# Shaping a minibinder for bacterial 5-formyltetrahydrofolate cyclo-ligase

This site on bacterial 5-formyltetrahydrofolate cyclo-ligase posed a mixed chemical problem. A binder had to cover exposed hydrophobic side chains while accommodating nearby arginines, whose positive charges are costly to bury without a partner.

Target sequence: MTKKELRAAMRRRNLGMDAAERAEASRRIFGRAGRLEAFGAARTVGVFCSLPDEPDTAETLARWSAVKRIVVPRVEGDVMRFCEYDPQTLRPGAFGIAEPGPEAQTCDPSEIDLVIVPGTAFTAAGARCGRGRGYYDKYLSRPDVHAVKVGVCFAHQLVGELPAEPHDVAMDYIITD

Starting minibinder: SFSFKKLVKKFKEIISNPEFQSKSSVEEKDKAFNEFIKNAKLTPNEYQILQFMLYLYLVEDGYEELMKQ

This is the structural model for those sequences.
């Protein structure tokens, strides 16, 4: 199975999840991520604003922001940056995708202690198949990024093997429901 | 109980509409699409899935694979 075929299969399956099922599985995922020793030690945590085919981060963003400095990604062309999370200024962008507003302060990459990383499939060894645009691989490979990398997915997205590519960045932890 | 097939059908109906197709930019198509679904009595999750389908259709890759039955 190619990465393209795998992405399509996982996307269709995830979009077919009932909203309650997705929410419950997402709570289990982020409950487990929040119990990592690396999470307890982290001050600044990067968390994505979930798409409908990803674990739901909305509740987790709100809950974790009470006890951590939360930063969220903003995509600007071919480049991804993390910005301060603020629920009052986090705006639906085009297509209703939440992203930081223009006034959100950009976070220095070296300040991020831990990043929650989405993907369409992961292996137990830490391999990740992303959405095909390479944003996380580019960001996490930067010399000024030292964050612990926590891949999150639903249990069915954990696969036995993935094709390796030269620029793929491995995860430090893989958390599923 | 939510039905993914129902959302696929609704999406295809909207993008086939001449009003939608007459728009020339991504921004105009996004606005027109949102007008089509504004009063459709969708759950928040269903609304997000339709907007995500539009994102894949206009911007990202993977729309064709997603819409195969």
């Amino acid at each position: 199975m190619t990465k393209k075929e795998l992405r399509a299969a996982m996307r269709r399956r995830n979009l077919g999840m009932d909203a309650a099922e997705r929410a419950e599985a997402s709570r289990r995922i982020f409950g487990r991520a929040g119990r990592l020793e690396a999470f307890g030690a982290a001050r600044t945590v990067g968390v994505f604003c979930s798409l409908p085919d990803e674990p739901d981060t909305a509740e987790t963003l709100a809950r974790w922001s009470a006890v951590k400095r939360i930063v969220v990604p903003r995509v600007e062309g071919d480049v991804m940056r993390f910005c301060e999370y603020d629920p009052q200024t986090l705006r639906p962008g085009a297509f209703g995708i939440a992203e930081p507003g223009p006034e959100a302060q950009t976070c220095d990459p070296s300040e991020i202690d831990l990043v929650i990383v989405p993907g369409t499939a992961f292996t137990a060894a830490g391999a990740r198949c992303g959405r095909g645009r390479g944003y996380y691989d580019k960001y996490l490979s930067r010399p000024d990024v030292h964050a612990v990398k926590v891949g999150v997915c639903f249990a069915h997205q954990l696969v036995g093997e993935l094709p390796a590519e030269p620029h793929d960045v491995a995860m430090d932890y893989i958390i599923t429901d | 109980s939510f039905s993914f097939k129902k959302l696929v059908k609704k999406f295809k109906e909207i993008i086939s509409n001449p009003e939608f197709q007459s728009k020339s930019s991504v921004e105009e198509k996004d606005k027109a699409f949102n007008e089509f679904i504004k009063n459709a009595k969708l759950t928040p999750n269903e609304y997000q899935i339709l907007q995500f389908m539009l994102y894949l259709y206009l911007v990202e890759d993977g729309y064709e694979e997603l819409m195969k039955q």

All structures and binding outcomes described here were computed, and none was measured.

In the starting model, the binder's fourth helix supplied much of the interface, surrounding target F95 and reaching target R11 and L15. Each mutant was made from the best design so far, the current lead, and compared with it.

## 1. Q69->D

Q69->D, at the binder's C-terminus, was predicted to be tolerated. The glutamine had only grazed target R12, and aspartate found no lasting partner despite its complementary charge. The starting design remained the current lead.

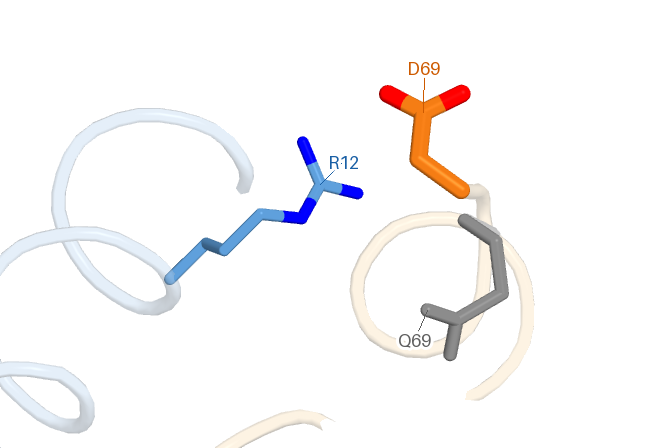
Q69->D near target R12, with the old side chain in gray, the new one in orange and the target's residues in blue. Only one of the repeated predictions is pictured each time, with dashes for its possible hydrogen bonds; the discussion ignores those that don't recur across predictions.

## 2. F4->L

F4->L, in the first helix, gave a better predicted binder. Phenylalanine had rested on target L15, whereas leucine reached both L15 and G16, and binder F2 gained contact with target D18. The smaller hydrophobic side chain may have fitted the target helix more closely. This mutant became the current lead.

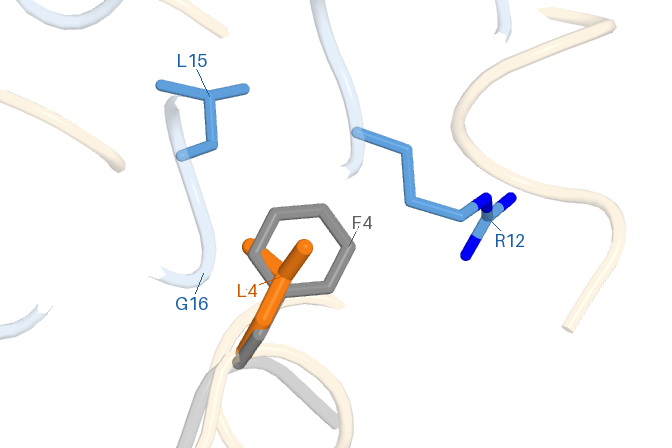
F4->L beside target R12, L15 and G16.

## 3. L4->E

With L4->E, predicted affinity was lower. Glutamate formed a salt bridge with target R12 but gave up the packing on target L15 and G16, and binder D61 lost its backbone hydrogen bond to target R11. The ion pair apparently could not repay these losses, and leucine stayed.

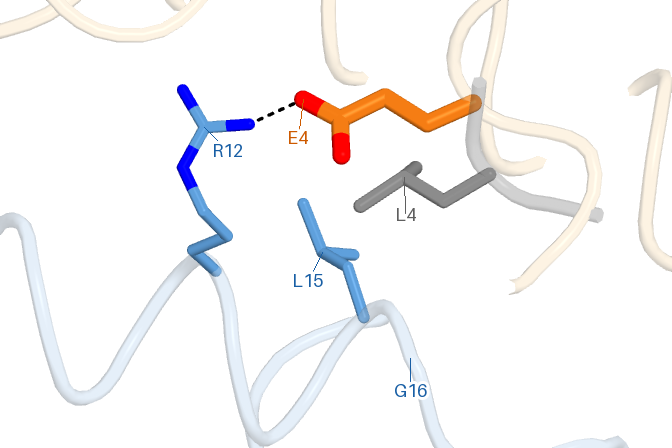
L4->E with target R12, L15 and G16.

## 4. I49->L, Q51->H and L56->S

Together, the fourth-helix changes I49->L, Q51->H and L56->S were predicted to impair binding severely. In the current lead, I49 brushed target L15 and P52, Q51 lay against target F95, and L56 against target R11. The mutant could not be placed reliably, so its contacts offered no explanation.

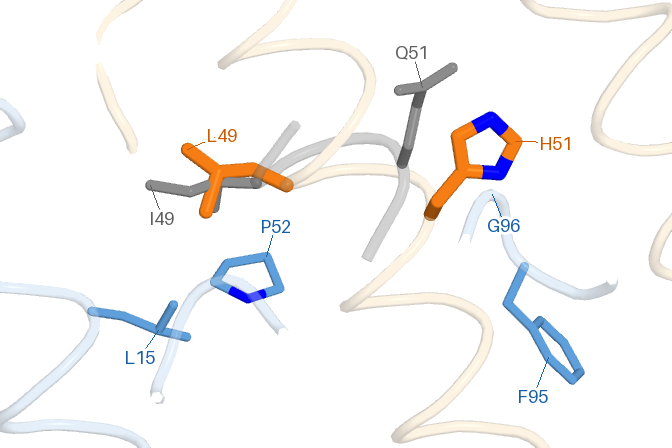
Q51->H and I49->L with target L15, P52, F95 and G96.

## 5. L56->F and K68->Q

Pairing L56->F in the fourth helix with K68->Q in the fifth produced a poorer predicted binder. Position 56 still met target R11, and position 68 kept its backbone hydrogen bond to target R12. However, binder D61 and E65 lost their backbone hydrogen bonds to those arginines, and binder L66 moved from target L15 to R11. The bulkier ring may have displaced its neighbors, although neither change was tested alone.

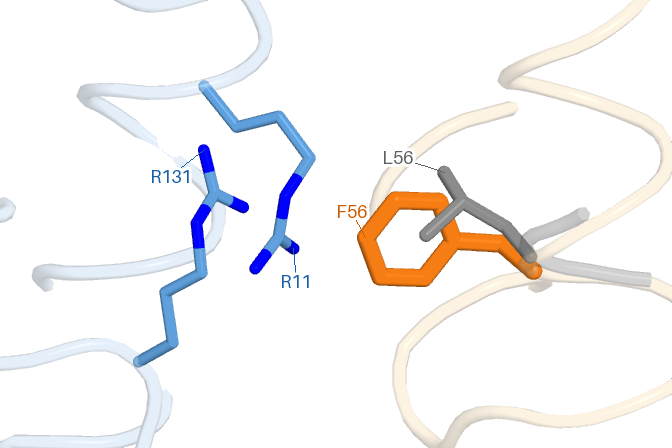
L56->F near target R11 and R131.

## 6. F2->K

F2->K, in the N-terminal loop, left predicted affinity about the same. Phenylalanine had lain against target G16 and D18, while lysine made no stable contact. Binder S1 settled onto target G16, perhaps compensating. The current lead kept F2.

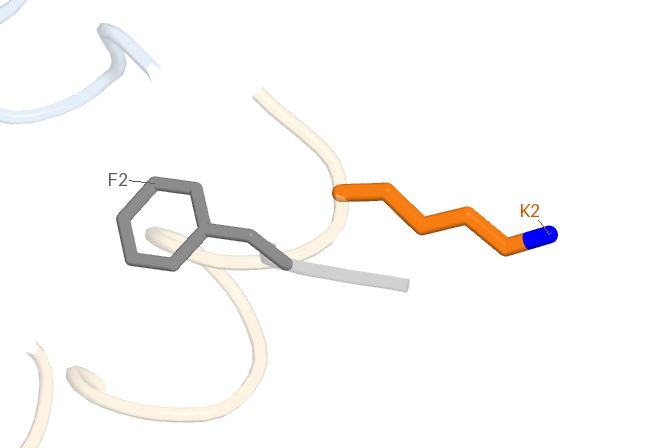
F2->K, with the old binder overlaid on the new pose and no target residue close enough to draw.

## 7. L4->D, E60->R and G62->Y

The combination of L4->D, E60->R and G62->Y was predicted to be highly damaging. Previously, L4 had covered target L15 and G16. In the loop after the fourth helix, E60 had paired with target R133 and G62 had skimmed target R11. No dependable pose emerged, so lost packing and charge repulsion were only plausible causes.

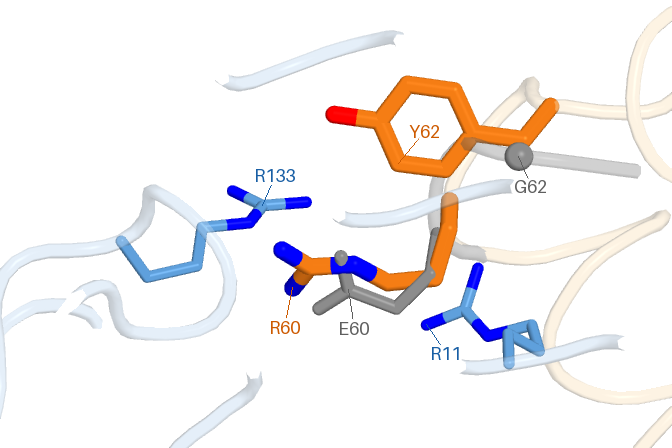
E60->R and G62->Y near target R11 and R133, with the mutant overlaid on the earlier design's pose.

## 8. L54->K, Y55->F and E60->Q

Predicted affinity was far lower with L54->K, Y55->F and E60->Q. Binder L54 and Y55 had both contacted target F95 from the fourth helix, and E60 had formed its salt bridge with target R133. A lysine may suit that hydrophobic cluster poorly, but with simultaneous changes and an uncertain pose, the cause stayed unresolved.

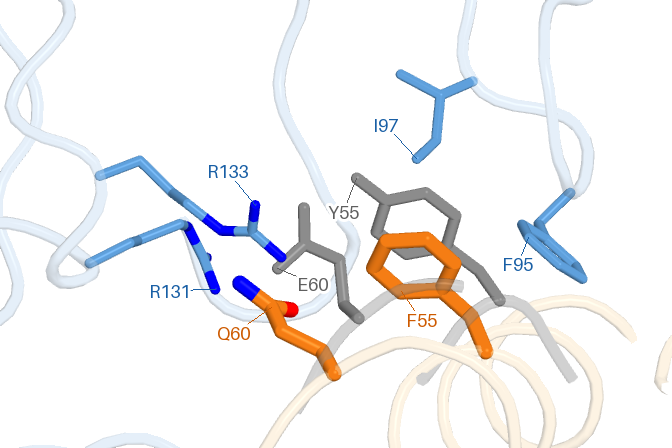
Y55->F and E60->Q with target F95, I97, R131 and R133.

## 9. F2->Y, F52->K and L66->Q

The mutant carrying F2->Y, F52->K and L66->Q was a much poorer predicted binder. F2 had touched target G16 and D18, F52 had nestled among target R11, L15, L51, P52 and D53, and L66 had covered target L15. No trustworthy pose was found. Making positions 52 and 66 polar probably removed useful packing, though no single change could be blamed.

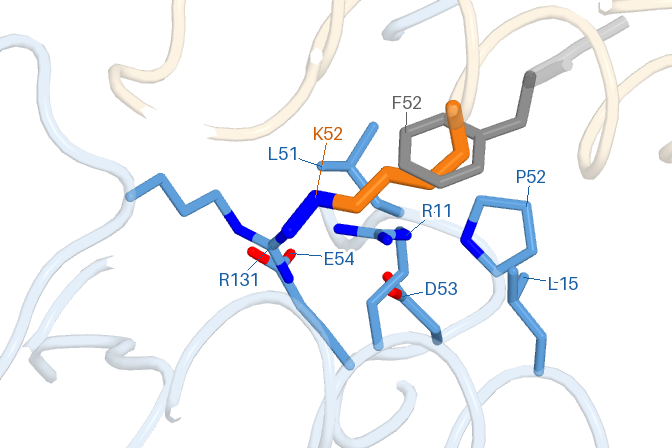
F52->K among target R11, L15, L51, P52, D53, E54 and R131.

## 10. V8->I and D30->E

V8->I in the first helix and D30->E in the third were together predicted to improve binding. Isoleucine just reached target R12, where valine had made no persistent contact. Glutamate kept aspartate's contact with target F95, added target A94 and restored a hydrogen bond to the F95 backbone seen in the starting design. Extra reach may have helped at either position. Both changes entered the current lead.

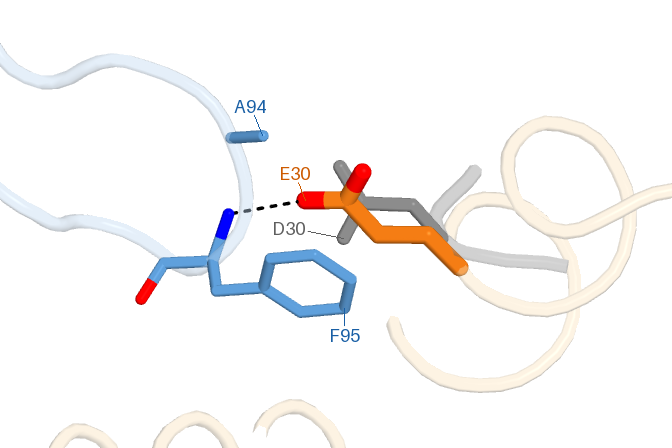
D30->E beside target A94 and F95.

## 11. L4->Y, D61->Y and L66->Y

Introducing L4->Y, D61->Y and L66->Y lowered predicted affinity sharply. Y4 retained leucine's contacts with target R12, L15 and G16, but position 61 lost its backbone hydrogen bond to target R11, and position 66 let go of target R11, R12 and L15. The binder also shifted on the target, suggesting that these large rings did not fit together in the earlier arrangement.

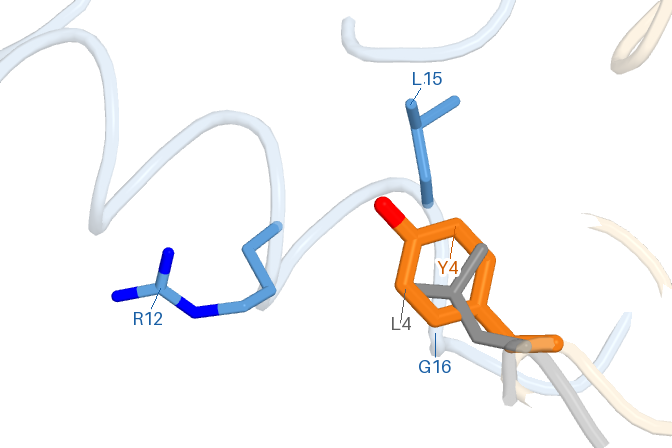
L4->Y next to target R12, L15 and G16.

## 12. F52->R

On its own, F52->R was predicted to be damaging. Arginine stayed against target L51, P52 and D53 and formed a salt bridge with D53. It lost the ring's packing on target R11 and L15, however, and brought positive charge close to target R11 and R131. Repulsion and lost packing likely outweighed the new ion pair.

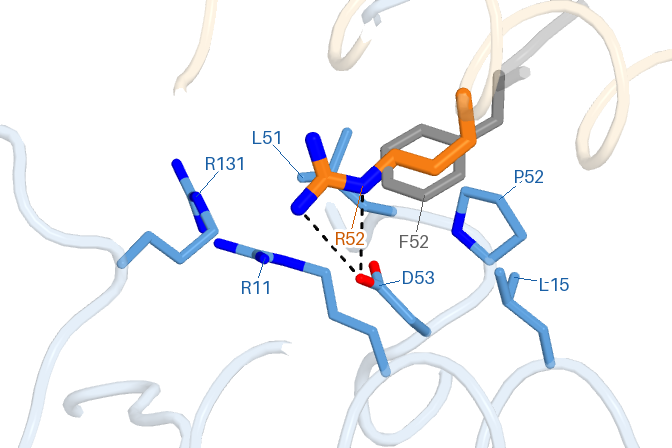
F52->R among target R11, L15, L51, P52, D53 and R131.

## 13. Y55->F

Y55->F was predicted to be tolerated. Both rings contacted target F95 and I97, so the hydroxyl seemed dispensable. This suggested that the drop in mutant 8 arose from its other changes or from the combination. The current lead retained tyrosine.

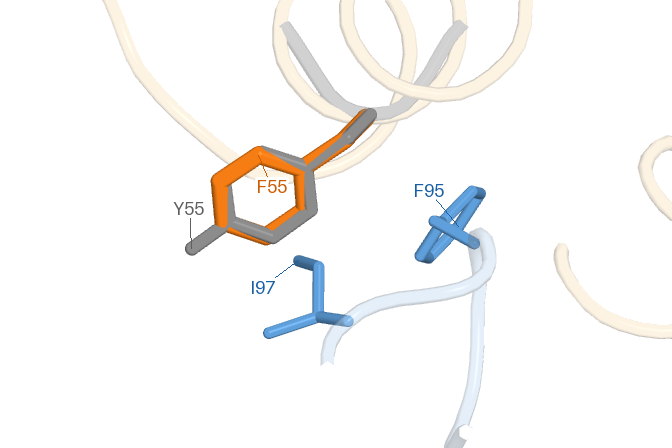
Y55->F beside target F95 and I97.

## 14. I8->E and L56->Y

I8->E with L56->Y made a far poorer predicted binder. Glutamate turned a glancing contact with target R12 into a salt bridge, and tyrosine added a hydrogen bond to the packing on target R11. Meanwhile, binder D61 and L66 lost their backbone hydrogen bonds to those arginines, and binder E65 left target A8. As in mutant 5, a ring at position 56 may have disturbed the binder's C-terminal segment, but its effect was not isolated.

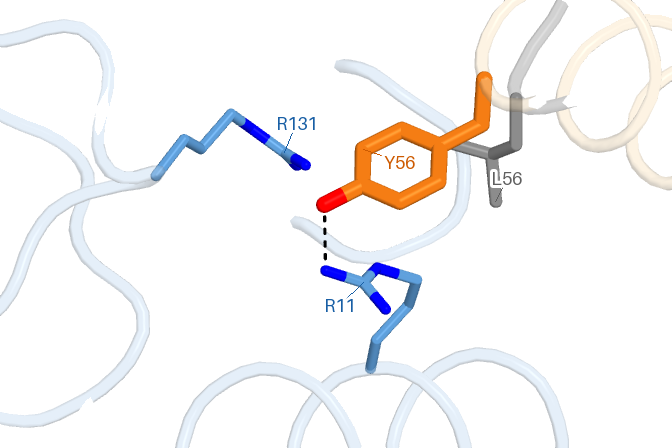
L56->Y near target R11 and R131.

## 15. N45->R, V59->M and E60->D

N45->R, V59->M and E60->D were jointly predicted to be strongly advantageous. In the fourth helix, asparagine had simply rested on target A19. Arginine kept that contact and hydrogen-bonded to the backbone of target N14, M17 and P52, despite the nearby positive charge of target R22. Methionine contacted target F95 as valine had, aspartate gave up the salt bridge with target R133, and binder F2 gained target M17.

Arginine's long reach and multiple hydrogen-bond donors offered an attractive explanation, but the credit belonged to the whole set, which was carried forward.

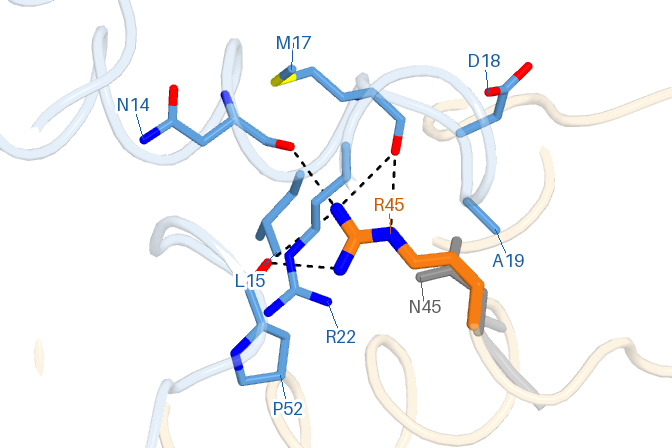
N45->R with target N14, L15, M17, D18, A19, R22 and P52.

## The final design and what the target favored

Mutant 15 was the best design overall, carrying F4->L, V8->I, D30->E, N45->R, V59->M and E60->D. It was a far better predicted binder than the start, and its interface was modelled with confidence.

Final sequence: SFSLKKLIKKFKEIISNPEFQSKSSVEEKEKAFNEFIKNAKLTPREYQILQFMLYLYLMDDGYEELMKQ

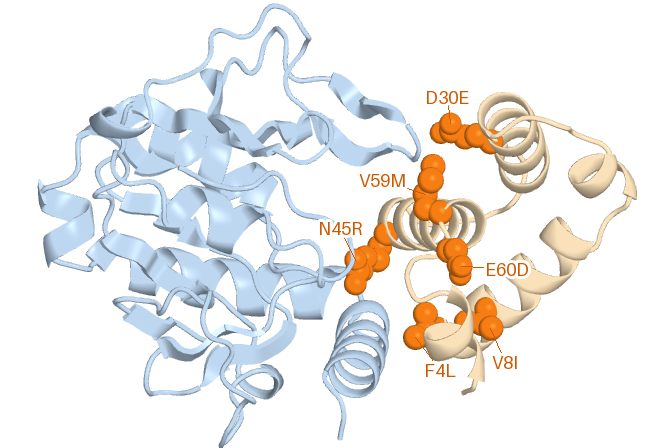
The final complex, with the target in pale blue, the binder in pale orange and side chains that differ from the start as orange spheres.

The predictions favored covering two hydrophobic patches. Around target L15, the binder used L4, I49, F52 and L66, and single changes supported leucine at position 4 and an uncharged ring at 52. Around target F95, it used Q51, L54, Y55, L58 and M59, with either tyrosine or phenylalanine acceptable at 55. The favored designs also had long polar side chains, E30 and R45, that reached the target's backbone, while binder D61 and L66 held target R11 and R12 through backbone hydrogen bonds.

Binder positions 2 and 69 tolerated the single changes tried, and the salt bridge from position 60 was dispensable in the final combination. The predictions disfavored the charges tried at positions 4 and 52, along with combinations that replaced leucine at 54, 56 or 66. Above all, they argued against gaining a salt bridge at the cost of hydrophobic packing or backbone hydrogen bonds.